# Fitting a minibinder to the strand and helix of an ACT domain

A tryptophan, the only one in the target sequence, sits on a β-strand at this site on an ACT domain-containing protein, and a helix runs alongside. All structures and binding effects described here are computed, and none has been measured.

Target sequence: MAIVMLTAVTRVERKAATSFVFDTVNRLGGWIDDVHMYSNLMNTIRMTLPAGAFGALVEALEEGGISVSTLEGLGEVRDPQTERMATLQLTFIHDEPDLKREVPQVPG

Starting minibinder, 87 residues: NNDENALRWEVEADGNNITFDNLKDSKSKEMTDIFLQGAFAFQDAVRSGKFSEKTIRKALAVLKKLGHSKSVSEAEALLAELKALLQ

Folding the sequences together gives this model.
């Protein structure tokens, strides 16, 4: 079964934004499987949600100041209760650059 | 449950990914929030260049313990220890 792929960007402070994603996923009947924190510029968050919940996820993220750029791999939802694995690449937009000025290397 | 629903974490440090497990967040939201505070404080400390390598290694060890904590009380104590190292 294909993994659902989401990308998003936000100006919300990274701790608040990340906690909000966790809270939202849990409220929608899902859970967080993995988090990979790349500097202060990006988190990759792996989660599991019911297939029917991704619309509500995107809507809640947008309402919370997290702009979802893409949602791919969901396909046709025949059973909204089917659990789907998803990856969210959450990029943080800052006014202050990374002090080391290194560009993170993000696999795949 | 012991390790059935462990939440896995990866934190980038010095160009390497460091992973550790945590409790599943559905019943441990407060512990997840405590871990987030520690993880971001650690990343900020590394990027600041303000702390010696020895201090950063000690802080990482505390953060790893925090990621395996079994209670809110233990997690809060470890977060306090981490913050004390990074003052």
């Amino acid at each position: 079964m294909a993994i659902v792929m989401l990308t998003a960007v936000t100006r919300v402070e990274r701790k608040a934004a990340t906690s909000f994603v966790f809270d939202t996923v849990n409220r929608l009947g899902g859970w967080i499987d993995d988090v990979h924190m790349y500097s202060n510029l990006m988190n990759t968050i792996r989660m599991t949600l019911p297939a029917g919940a991704f619309g509500a996820l995107v809507e809640a993220l947008e309402e919370g100041g997290i702009s979802v750029s893409t949602l791919e791999g969901l396909g046709e939802v025949r059973d909204p209760q089917t659990e789907r694995m998803a990856t969210l690449q959450l990029t943080f937009i800052h006014d202050e650059p990374d002090l080391k000025r290194e560009v993170p290397q993000v696999p795949g | 449950n012991n390790d059935e629903n462990a939440l896995r974490w990866e934190v980038e440090a010095d160009g390497n990914n460091i992973t550790f497990d945590n409790l599943k967040d559905s019943k441990s939201k407060e512990m997840t929030d405590i871990f987030l505070q520690g993880a971001f404080a650690f990343q900020d400390a590394v990027r600041s260049g303000k702390f010696s390598e020895k201090t950063i290694r000690k802080a990482l060890a505390v953060l790893k313990k925090l990621g395996h904590s079994k209670s809110v009380s233990e997690a809060e104590a470890l977060l306090a220890e981490l913050k004390a190292l990074l003052q």

Each mutant is made from, and compared with, the best design so far, called the template. The first template has no reliably predicted placement on the target.

## W9Y

W9Y, in the binder's first strand, is predicted to diminish binding. Tyrosine offers a smaller aromatic surface, but neither version docks convincingly, so contacts cannot explain the result.

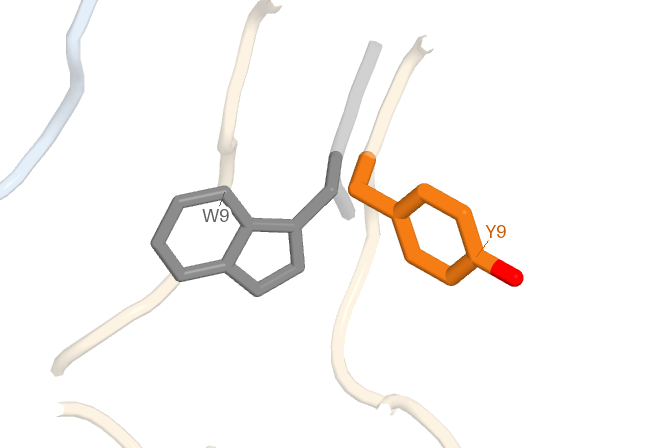
W9Y, with the old binder laid onto the new pose, the old side chain gray and the new orange; target residues, blue in other close-ups, are too distant to draw. Here and below, any dashes link polar atoms that lie close in one sampled model; the text follows the consensus of the predictions, so the two can differ.

## E10S, L36Y and Q43R

Combining E10S in the first strand with L36Y and Q43R in the first helix is computed to be unfavorable. The binder becomes more positive and its helix bulkier, but its placement remains uncertain and no single change can be blamed.

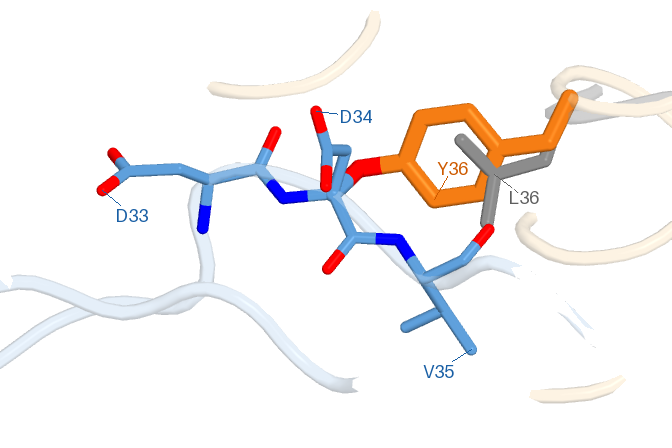
L36Y near target D33, D34 and V35, with the old binder laid onto the new pose.

## Q43T

Q43T alone gives what is expected to be a weaker binder. Threonine is shorter and generally less suited to helices, though there are no dependable contacts to test either explanation.

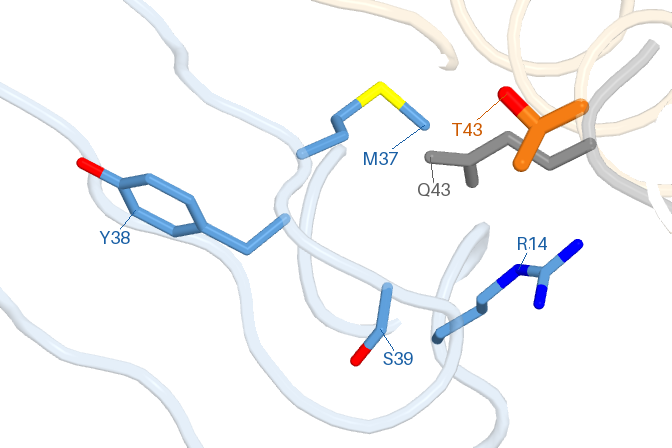
Q43T with target R14, M37, Y38 and S39.

## N16D

N16D, in the loop before the binder's second strand, is predicted to boost binding greatly. A well-defined complex now appears, in which D16 rests against target S39 and makes both a backbone-to-backbone hydrogen bond and a further hydrogen bond with it. A carboxylate is a good partner for serine and may help fix the adjoining strand's register. This mutant becomes the template.

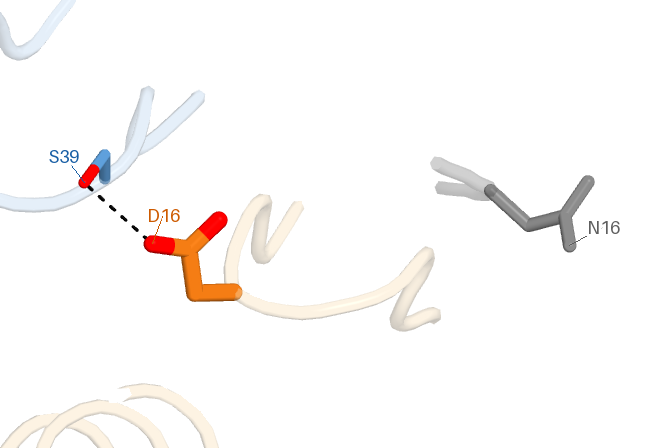
N16D beside target S39, with the old binder laid onto the new pose.

## F20Y

In the second strand, F20Y is predicted to destabilize the complex severely. Either ring packs against target V35 and M37, and the backbone bond to V35 survives. However, binder I18 loses its packing with target M37, as does binder F40 with target R14. The added hydroxyl probably fits poorly in this nonpolar patch and disturbs its neighbors.

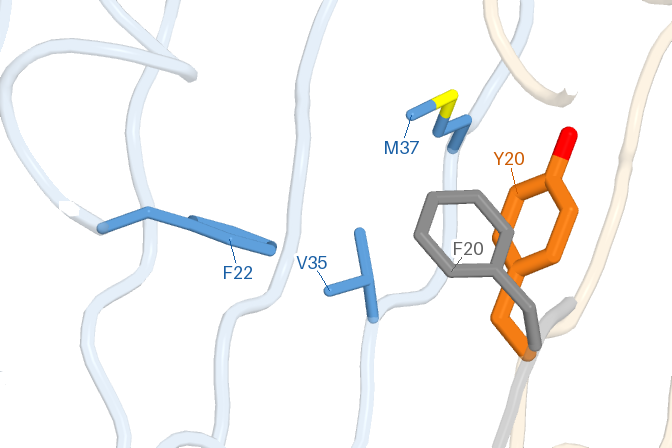
F20Y with target F22, V35 and M37.

## N17G

N17G, early in the same strand, is computed to be highly unfavorable. Asparagine lies against target Y38 and hydrogen-bonds to the S39 backbone, whereas glycine only grazes M37. Binder D16 also loses a hydrogen bond to S39, and gains elsewhere do not compensate. Glycine's flexibility may loosen this end of the strand.

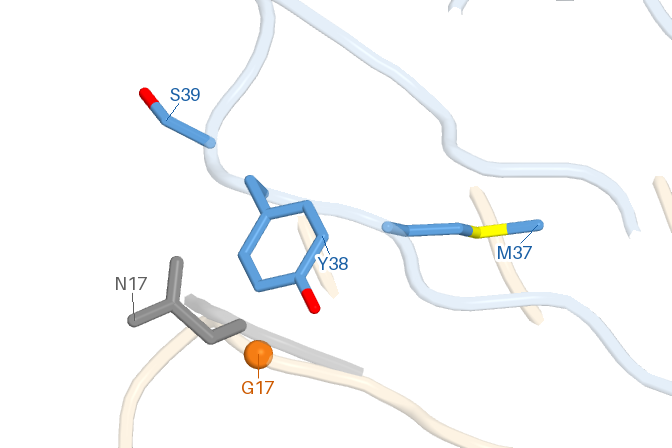
N17G with target M37, Y38 and S39.

## I18T

The I18T mutant is expected to be a much weaker binder. Threonine keeps the strand's backbone bond to target M37 but gives up isoleucine's packing against it, while binder D16 and N17 lose hydrogen bonds to target S39. Backbone pairing here seems to need hydrophobic support.

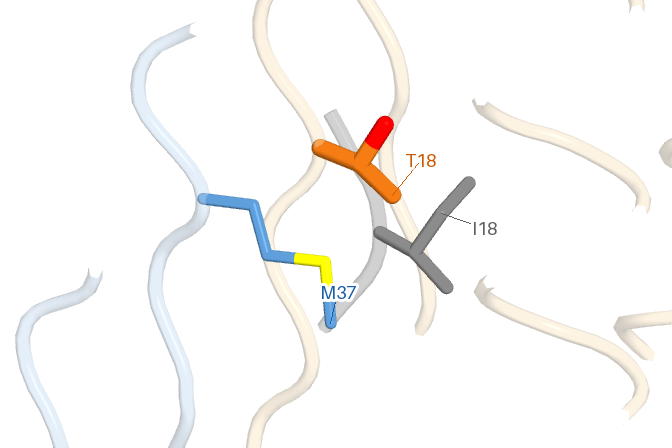
I18T beside target M37.

## T19N, D21T and Q37D

Together, T19N and D21T in the second strand and Q37D in the first helix are predicted to stabilize the complex. N19 preserves threonine's contacts with target H36. T21 still lies against target D34, without the clash of negative charges. D37 forms a salt bridge with target K15, where glutamine had no steady partner, and binder D44 gives up its own bridge to that lysine. Binder K29 and D33 also gain hydrogen bonds to target S19.

Better charge matching is a plausible cause, although the changes are not tested separately. All three enter the template.

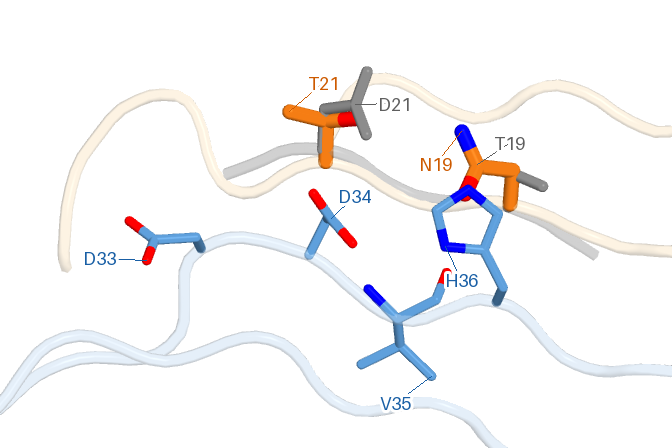
T19N and D21T with target D33, D34, V35 and H36.

## K29F, D37N and D44A

The helix changes K29F, D37N and D44A are predicted to diminish binding sharply. They remove salt bridges to target D23, K15 and R14, respectively. F29 does pack against target F22 and D23, and N37 hydrogen-bonds to K15, but A44 has no lasting contact. Taken as a group, the charge pairs appear more valuable than their replacements.

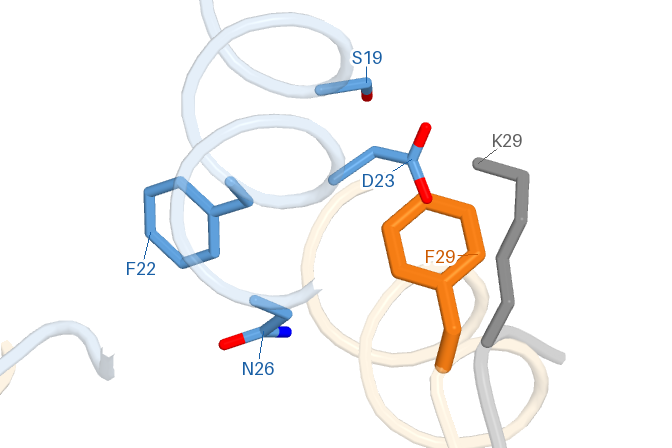
K29F with target S19, F22, D23 and N26.

## N22K, D25S and D37E

N22K in the second strand, D25S in the following loop and D37E in the helix are jointly computed to be unfavorable. N22 hydrogen-bonds to the backbone of target I32 and D33, while K22 merely brushes D33 and D34. S25 loses aspartate's contact with target W31, but E37 retains the K15 bridge. The binder shifts, and its L23 takes over pairing with target D33. The strand and loop losses are the likelier culprits, though neither is isolated.

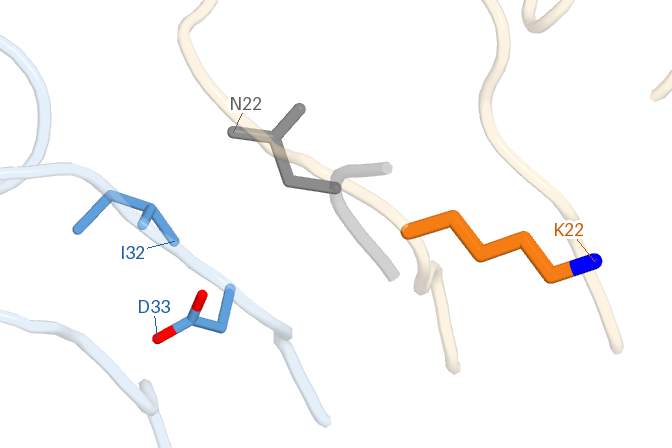
N22K with target I32 and D33.

## A39W

A39W, in the first helix, is predicted to destabilize the complex greatly. Alanine only just reaches target M37. Tryptophan packs against target V35, but the binder moves and its I18 loses both backbone pairing and packing with M37. The indole is presumably too large for this space.

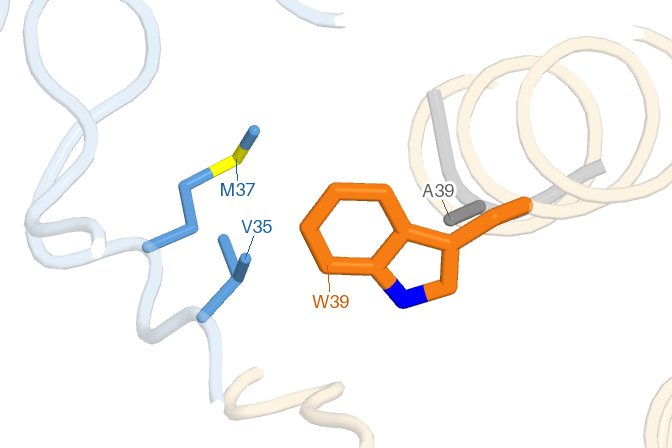
A39W with target V35 and M37.

## F20L

With F20L, the mutant is expected to be a stronger binder. Leucine keeps the backbone bond to target V35 and the packing against V35 and M37, while some packing elsewhere lapses. The contacts do not explain the gain, though a smaller nonpolar side chain may fit more easily. L20 is carried forward.

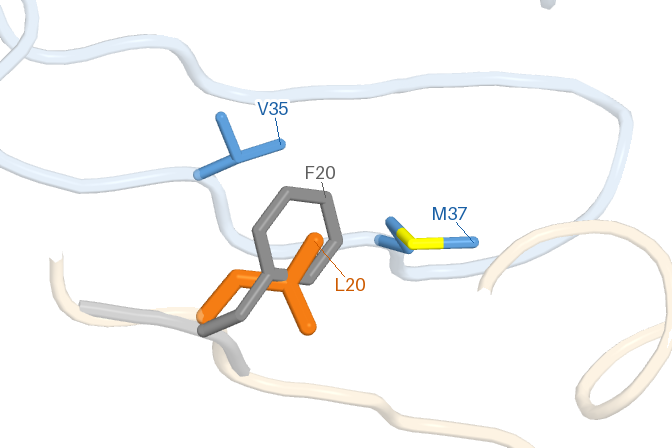
F20L with target V35 and M37.

## R47E

The helix charge reversal R47E is predicted to leave binding essentially unchanged. Arginine touches and hydrogen-bonds to target loop residue N40, while glutamate bonds to its backbone and lies against S39 and N40. These neutral partners seem to accept either charge. The template keeps R47.

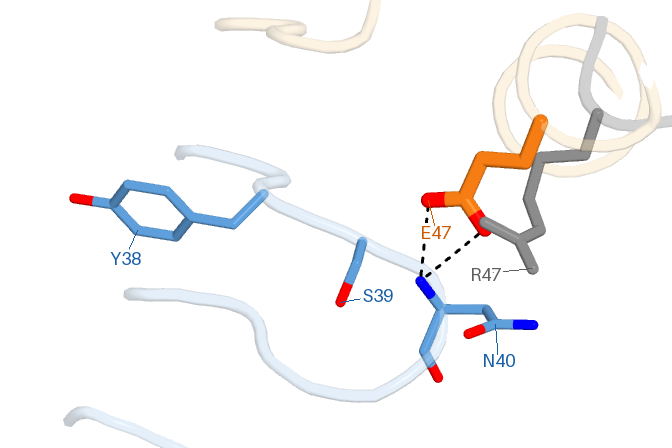
R47E with target Y38, S39 and N40.

## L20D

L20D is computed to be strongly unfavorable. Aspartate holds none of leucine's contacts with target V35 and M37, and the binder repositions, with I18 leaving target M37 and W9 moving from target F22 to M37, Y38 and S39. The cost of burying a charge in a hydrophobic patch probably drives the rearrangement.

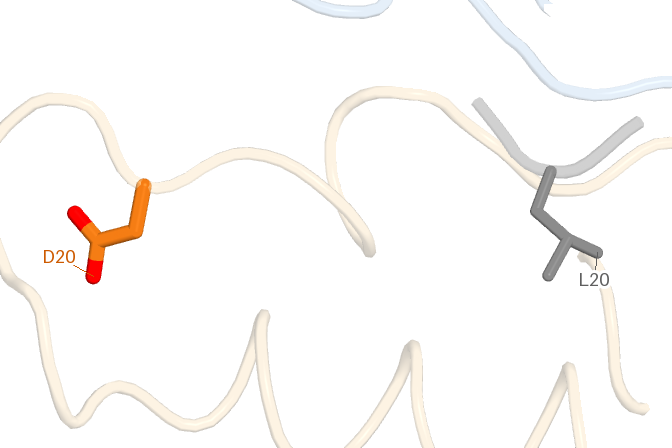
L20D, with the old binder laid onto the new pose and no target residue near enough to draw.

## N22R

N22R is predicted to diminish binding. Arginine preserves the hydrogen bonds to the backbone of target I32 and D33, but trades packing against D33 for W31. Compact asparagine may suit this strand end better than a long cation, which would also fit the mutant containing N22K.

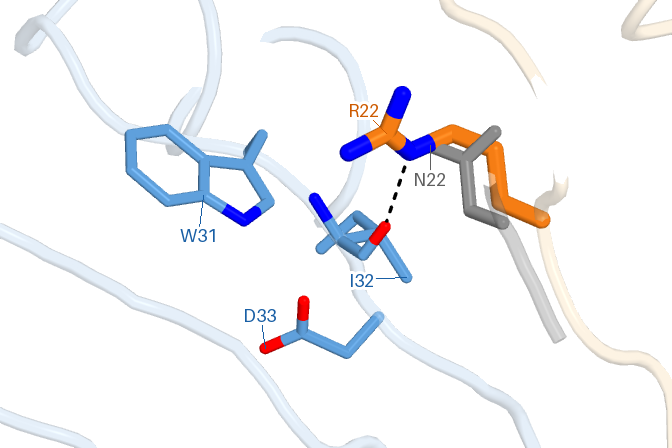
N22R with target W31, I32 and D33.

## W9I

A weaker binder is expected from W9I. Tryptophan reaches from the first strand to target F22, whereas isoleucine finds no consistent partner. Binder L23 picks up packing with F22, but N22 loses its hydrogen bonds to target I32 and D33. The indole's size may matter, since tyrosine also falls short in the starting design.

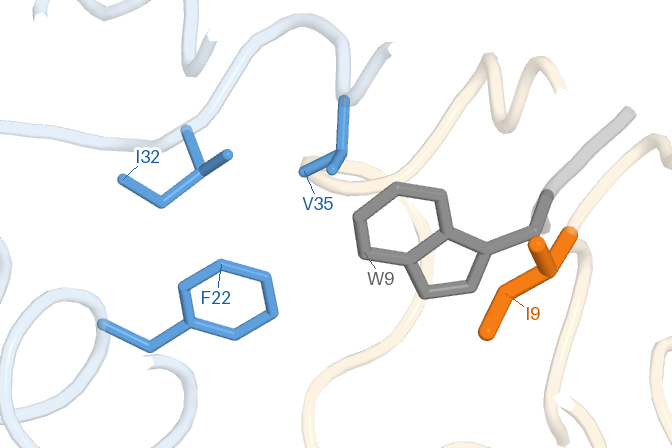
W9I with target F22, I32 and V35.

## I18Y

I18Y is predicted to destabilize the complex. Like threonine, tyrosine keeps the backbone bond to target M37 but loses the packing, although binder N17 gains contacts with target H36 and Y38. Isoleucine's nonpolar shape seems to count for more than bulk.

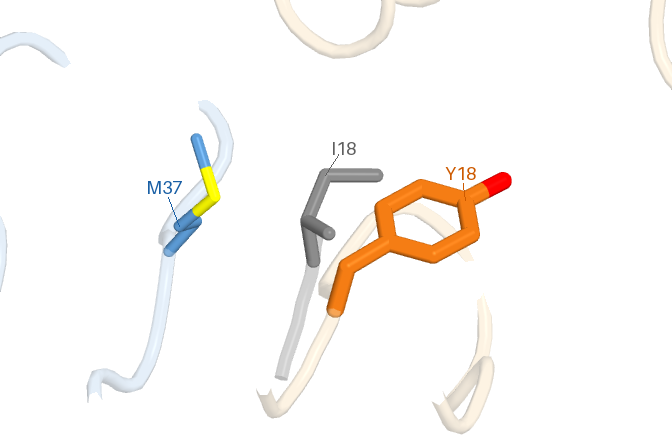
I18Y beside target M37.

## The design with N16D, T19N, F20L, D21T and Q37D

The best design overall is the template established by F20L. It carries these five changes and is expected to be a far stronger binder than the start, with a confidently modelled interface.

Final sequence: NNDENALRWEVEADGDNINLTNLKDSKSKEMTDIFLDGAFAFQDAVRSGKFSEKTIRKALAVLKKLGHSKSVSEAEALLAELKALLQ

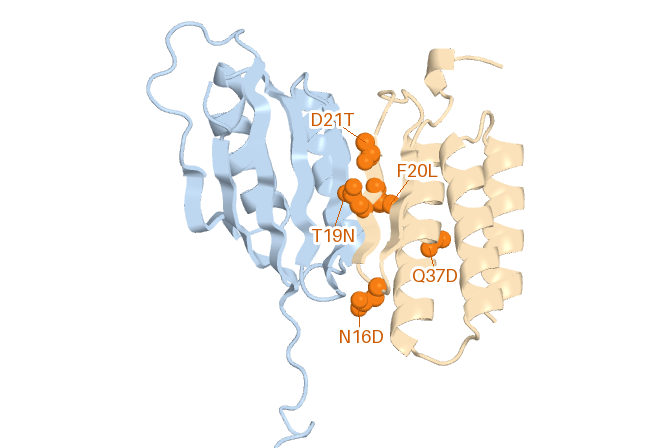
The final complex, with the target pale blue, the binder pale orange and side chains that differ from the start as orange spheres.

## What this target wants from a binder

The predictions favor a binder strand whose positions 18, 20 and 22 pair with the backbone of target M37, V35 and D33. Among the side chains tried, they prefer nonpolar isoleucine at 18 and leucine at 20, with compact asparagine at 22. Aspartate at 16 and asparagine at 17 are also favored, although neither retains a steady contact in the final model.

Against the target helix, the modelled interface is hydrophobic with charged borders. Binder W9, T32 and L36 cover target F22, and binder F40 spans from that helix to target M37. Binder K29, D37 and D44 complement target D23, K15 and R14. Toward the two ends, binder D25 meets target W31 and binder Q43 hydrogen-bonds to the M37 backbone, while position 47 tolerates either charge.

The predictions argue against polar or charged groups at binder positions 18 and 20, glycine at 17, a smaller residue at 9 and great bulk at 39. Evidence from combined changes also weighs against placing an acid opposite target D34 or stripping away the helix's salt bridges.